# A nanobody interface on Caenorhabditis elegans profilin-1

The nanobody covers a surface of profilin-1, an actin-binding protein, where exposed strands are bordered by helices and loops. Valine and proline form a nonpolar patch there, with lysine, arginine and glutamate side chains nearby.

Target sequence: MSGWNAYIDTMTAAAPSIKRCAIVGAADGSVWARTEADNVFKASEEELKTFVALFNDVTQVPAKGADIEGVHYVVPRTEESLIFGKKENTGFFAVKTKSAVLIAVYEGPNEVAAQVRKAVESMQTYLNNAGY

Starting nanobody: EVQLVESGGGLVQPGGSLTLSCAASGFTFRDYALAWYRQAPGKKRELVAGISSGGDTVYMDSVKGRFTISRDNAKNSVYLQMNSLRAEDTAVYYCAAPKPPPEGYGFDYWGQGTLVTVSS

Predicted structure:
């Protein structure tokens, strides 16, 4: 998966408030790449399988919220290929491509959330255009 | 236009209780999560509690067990029941809602706030 690590680096460089992120398979939540070392993305295989399945019907997600890395987030609303959640001073953005789900976890106020959303949506567009 | 109007703030002694209310309009209330934030003097605004469209809740650690967020979709209202109040709960409390698609990053609309003062 070393080629996929470059996309992790691109997203974290575009939005430095991203603390952890991952690219996972949309069908099964398998990890294609993730932040490592001091910032390891630590979601379990079972949790990721459950998480990517949320994209099968995003309209149901705001009713229940979402879990990532053992943290439960309220999901204020969704869009067709976008789920985002909030918990205290942290949040996440997740977007679906043809084959993958991009997940970015950040800390900070809503002002930094805009950078995170832009970074993941830019990568979503790039990967979709590349056939992924 | 989205409007969020908070009420129910006031002066209360430590250990006391208050119920905050927020009347919302200008969006399809039942479809969105709602939240309460607070801002103490000299502090940044912080998320106190959130409630999903289906009633699921999150709380900041320091209020868990003392505060309860709830919603009434028929009245387009969200509430914050605050029990066992402490001096550090003194703040302006804001009701918050997300912007409709395709904009928004979290809870992006805010009311004007209601002041809660906890002192002897």

Numbering runs sequentially along each chain, not by an antibody scheme, and residues belong to the binder unless assigned to the target. All structures and effects described here come from computation, not from experiment.

In the starting design, CDR1 lies against target Pro76 and Arg77, while CDR2 reaches target Pro62, Ala63, His72 and Val74. CDR3 stretches from target Pro76 to the helix bearing target Arg117, and framework residues cover target Lys86 to Glu88.

## CDR1 and CDR3 at the target's proline and arginines

Aspartate in place of Arg30, with valine in place of Ala33, is a predicted loss for binding. Arg30 has no stable partner, whereas Ala33 rests against target Pro76 and shares a backbone hydrogen bond with it. The variant cannot be placed reliably on the target. A branched side chain may crowd this close approach, although neither mutation is tested alone.

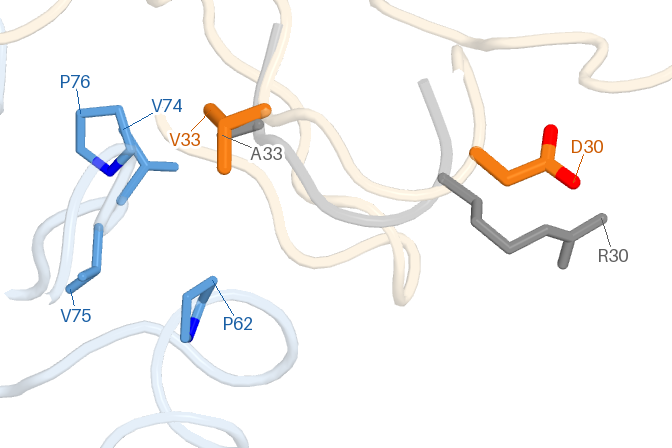
Valine at 33 and aspartate at 30 with target Pro62, Val74 and Pro76; old side chains are gray, new ones orange and target residues blue. These views use one predicted model apiece and draw its polar contacts as dashes; some don't hold up in repeat predictions, and the text doesn't count them.

Predicted binding with aspartate in place of Arg30, serine in place of Glu103 and aspartate in place of Gly104 deteriorates sharply from that of the starting design. The backbones of Glu103 and Gly104 originally hydrogen-bond to target Arg77 and Arg117, respectively, but the variant has no dependable pose. Glycine allows backbone angles that other residues disfavor, so its replacement may distort the loop.

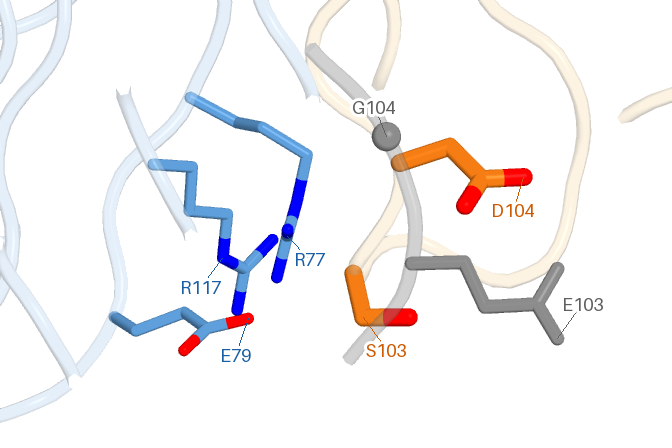
Serine at 103 and aspartate at 104 with target Arg77, Glu79 and Arg117.

Aspartate in place of Arg30, paired with tyrosine in place of Pro102, leaves the modelled hold on the target far looser. Pro102 offers a backbone hydrogen bond to target Arg117, and its ring may brace CDR3 for that contact. The variant's placement is uncertain, and the starting design is kept.

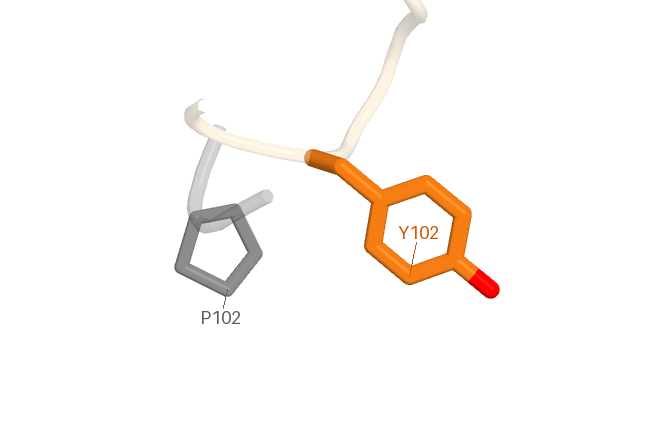
Tyrosine at 102, with the old binder laid onto the new pose.

## CDR2 and CDR3 over the target's strands

With methionine in place of Leu34, glycine in place of Ser52 and isoleucine in place of Val58, the binder is expected to bind far more avidly. Position 34 has no steady contact before or after. Gly52 gives up serine's hydrogen bond to the backbone of target Ala63, and Ile58 keeps target Val74 while releasing target His72. Meanwhile, Ser53 settles against target Pro62 and Asp56 against target His72. A smaller residue at 52 may let CDR2 seat more closely, but the credit belongs to the mutations jointly. This becomes the best design so far.

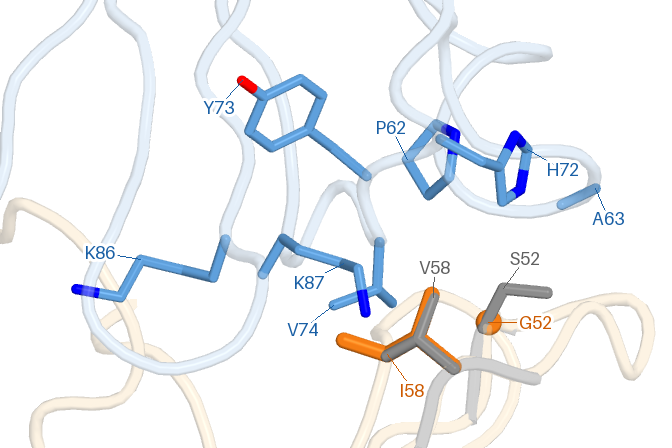
Isoleucine at 58 and glycine at 52 with target Pro62, Ala63, His72 and Val74.

For tryptophan in place of Gly54, valine in place of Gly106 and isoleucine in place of Phe107, the model expects binding to fall steeply. Both glycines skim the target, while Phe107 lies against target Val74, Pro76 and Lys86. No trustworthy pose emerges afterward. Added bulk at the glycines or loss of the aromatic ring could be responsible, and the mutations are dropped.

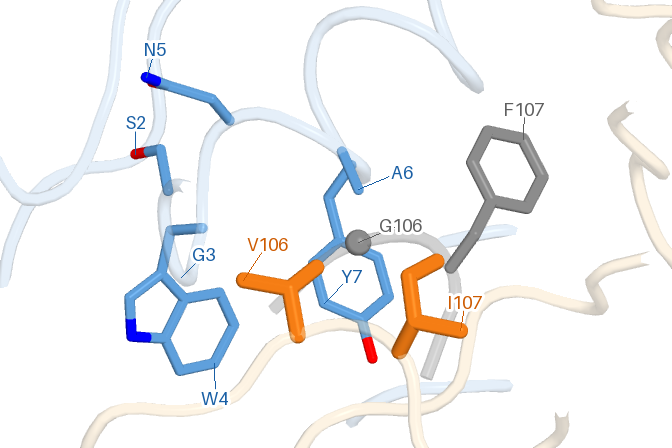
Valine at 106 and isoleucine at 107 with target Ser2 to Tyr7, the old binder laid onto the new pose.

According to the prediction, glutamate in place of Pro100, aspartate in place of Pro102 and tryptophan in place of Phe107 make the binder much worse at holding the target. Trp107 preserves the phenylalanine's contacts, and position 100 still only grazes target Arg77. The backbone bond at 102, however, moves from target Arg117 to target Glu79, bringing like charges together. Pro101 also loses its packing against target Arg77 and Glu79. Repulsion and a less rigid loop are plausible causes, and the variant is set aside.

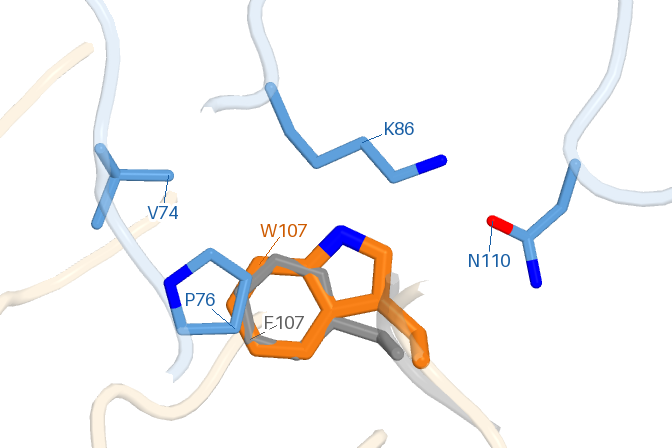
Tryptophan at 107 with target Val74, Pro76, Lys86 and Asn110.

## The rim and the target's helices

Combining aspartate in place of Arg30, aspartate in place of Gly55 and glutamate in place of Pro100 is a slight predicted gain for binding. Position 30 remains without a steady partner, while 55 and 100 still only brush target Ala63 and Arg77, respectively, so the contacts do not explain the gain. Tolerance of Asp30 and Glu100 here suggests that their companion mutations drove the earlier losses. All three mutations are carried forward.

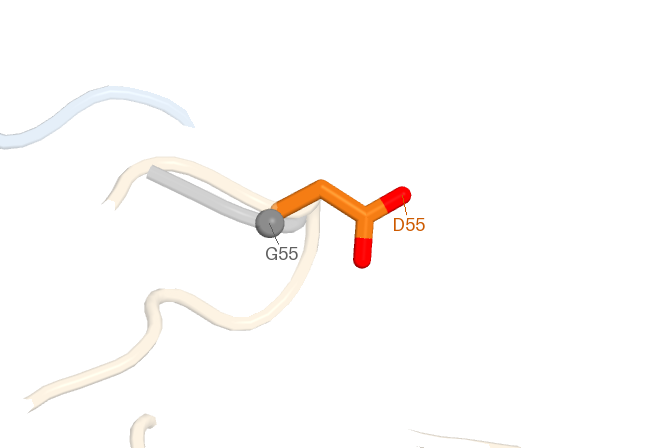
Aspartate in place of Gly55.

Computed binding with threonine in place of Ser53 remains comparable to that of the best design so far. Both small hydroxyl residues lie against target Pro62 and hydrogen-bond to the backbones of target Pro62 and Ala63. Elsewhere, Tyr59 and Asp61 engage target Lys87, while Pro98 loses its packing with target Arg77 and Phe107 its bond to target Asn110. These shifts may cancel, and serine stays.

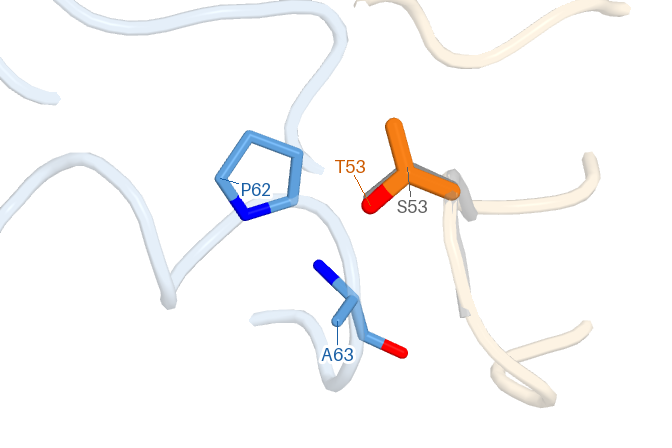
Threonine at 53 with target Pro62 and Ala63.

Valine in place of Ile58, histidine in place of Pro101 and isoleucine in place of Tyr105 leave the predicted hold about as it was. Val58 trades target Lys87 for target His72. His101 replaces proline's packing with a backbone bond to target Arg77, as Glu103 loses its own. Ile105 retains target Ala113, Ala114 and Arg117 and adds target Phe93 and Asn110, suggesting that this helix face accepts an aliphatic side chain too. The variant is not adopted.

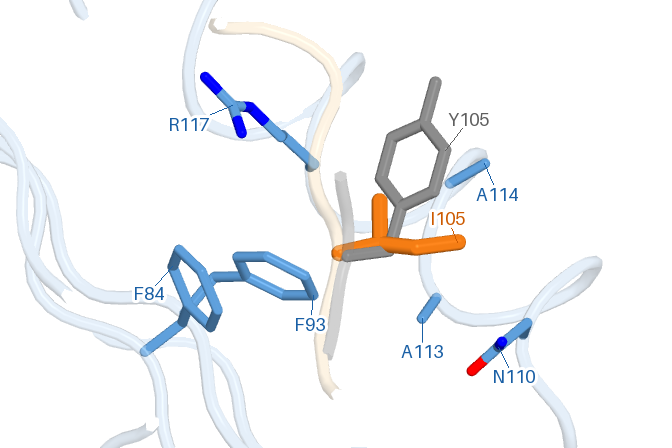
Isoleucine at 105 with target Phe93, Asn110, Ala113, Ala114 and Arg117.

## CDR1 and CDR2 around target Pro62 and Lys87

With valine in place of Ile51, valine in place of Ile58 and phenylalanine in place of Tyr59, the binder is predicted to bind much as before. Position 51 stays at the fringe of target Val74, and Val58 adds target His72 to the isoleucine's contacts. Target Lys87 gains a hydrogen bond with the Phe59 backbone and a salt bridge with Asp61. These additions bring no clear benefit, and the best design so far is unchanged.

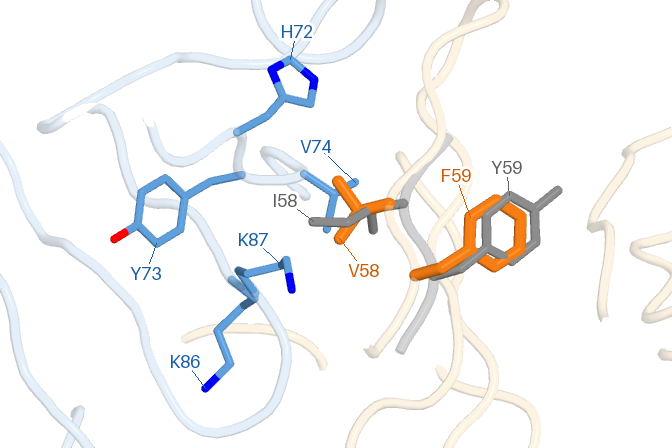
Valine at 58 and phenylalanine at 59 with target His72, Tyr73, Val74 and Lys87.

For isoleucine in place of Asp31, valine in place of Ile51 and valine in place of Ile58, the model expects binding to rise slightly. Positions 31 and 51 still make only glancing contact with target Pro62 and Val74, respectively. Val58 again picks up target His72, and Tyr59 and Asp61 engage target Lys87. Because the preceding variant makes similar contacts without benefit, they do not readily explain this small gain. All three mutations are kept.

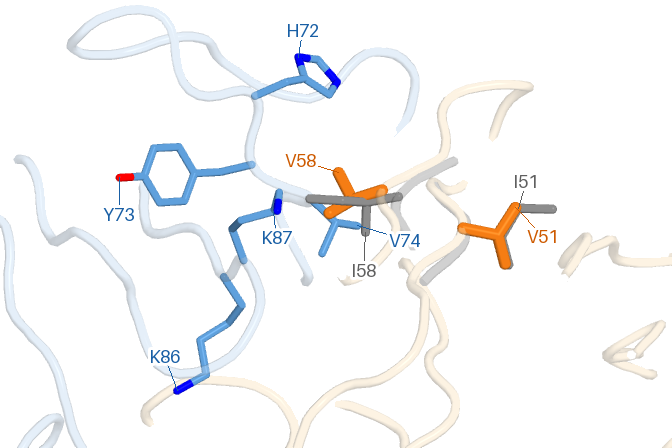
Valines at 58 and 51 with target His72, Tyr73, Val74 and Lys87.

According to the prediction, threonine in place of Ile31 and phenylalanine in place of Tyr59 make the binder no better or worse at holding the target. Position 31 still grazes target Pro62. Position 59 bonds to target Lys87 through its backbone, which probably makes the tyrosine hydroxyl dispensable. Neither mutation is retained.

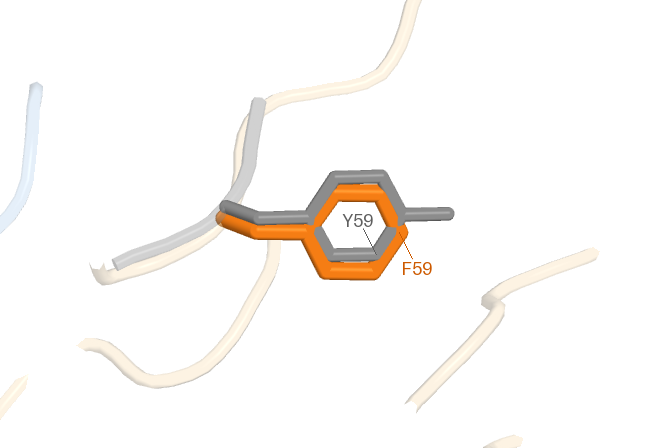
Phenylalanine in place of Tyr59.

Asparagine in place of Asp30, with threonine in place of Ile31, is binding-neutral in the model. Neither residue at 30 has a stable partner, and the contact of 31 with target Pro62 remains marginal. This edge appears tolerant of modest changes in charge and polarity, and Asp30 and Ile31 stay.

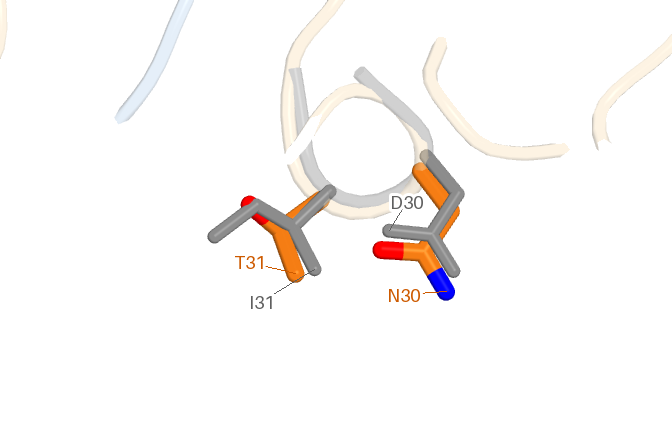
Threonine at 31 and asparagine at 30.

Predicted binding with threonine in place of Ile31 and proline in place of Ser53 remains comparable. Thr31 again skims target Pro62. Proline, lacking both a hydroxyl and a backbone amide hydrogen, loses serine's hydrogen bonds but nestles against target Pro62 and Ala63. Nonpolar contact may compensate for the lost bonds. The variant is not carried forward.

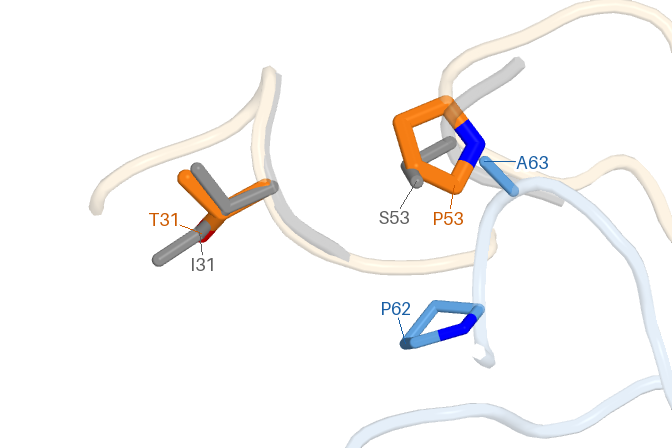
Proline at 53 and threonine at 31 with target Pro62 and Ala63.

Methionine in place of Ile31, with phenylalanine in place of Ala33, leaves the computed hold far looser than in the best design so far. The variant has no reliable pose and is discarded. Position 31 is peripheral and accepts several residues, whereas Ala33 meets target Pro76 backbone to backbone. As with valine, crowding at 33 is the likelier cause, although no variant isolates it.

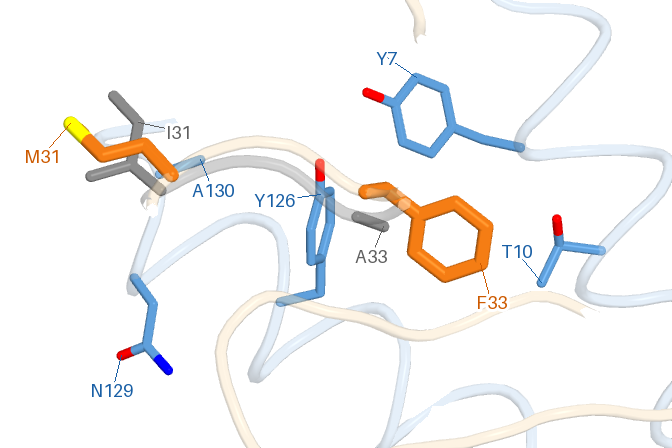
Phenylalanine at 33 and methionine at 31 with target Tyr7, Thr10 and Tyr126, the old binder laid onto the new pose.

## The interface as a whole

The best design overall carries Asp30, Ile31, Met34, Val51, Gly52, Asp55 and Glu100, with position 58 back at valine. It has a confidently modelled interface and is predicted to bind far better than the starting design.

Final sequence: EVQLVESGGGLVQPGGSLTLSCAASGFTFDIYAMAWYRQAPGKKRELVAGVGSGDDTVYMDSVKGRFTISRDNAKNSVYLQMNSLRAEDTAVYYCAAPKEPPEGYGFDYWGQGTLVTVSS

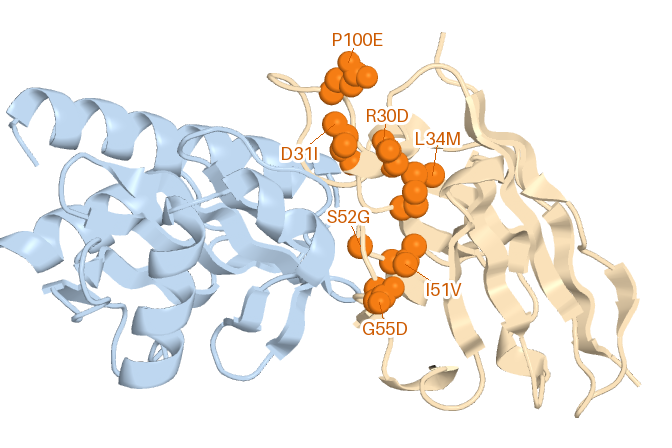
The final complex, with the target pale blue, the binder pale orange and side chains that differ from the start as orange spheres.

The predictions favor a binder that covers target Val74 and Pro76 with a small alanine at 33, valine or isoleucine at 58, and phenylalanine at 107. Near target Pro62 and Ala63, they favor a compact CDR2, with serine, threonine or proline at 53 and glycine at 52, the latter tested only alongside Met34. Asp56 engages target His72, the backbone of 59 and the acidic Asp61 meet target Lys87, and tyrosine or isoleucine at 105 suits the helix face at target Ala113 and Ala114.

Target Arg77 and Arg117 are held largely by the CDR3 backbone, so preserving Pro102 and Gly104 appears more useful than adding acidic side chains at those positions. The modelled losses, all from combined mutations, argue against enlarging Ala33, adding bulk at Gly54 and Gly106 while removing the ring at 107, or placing a negative charge beside target Glu79.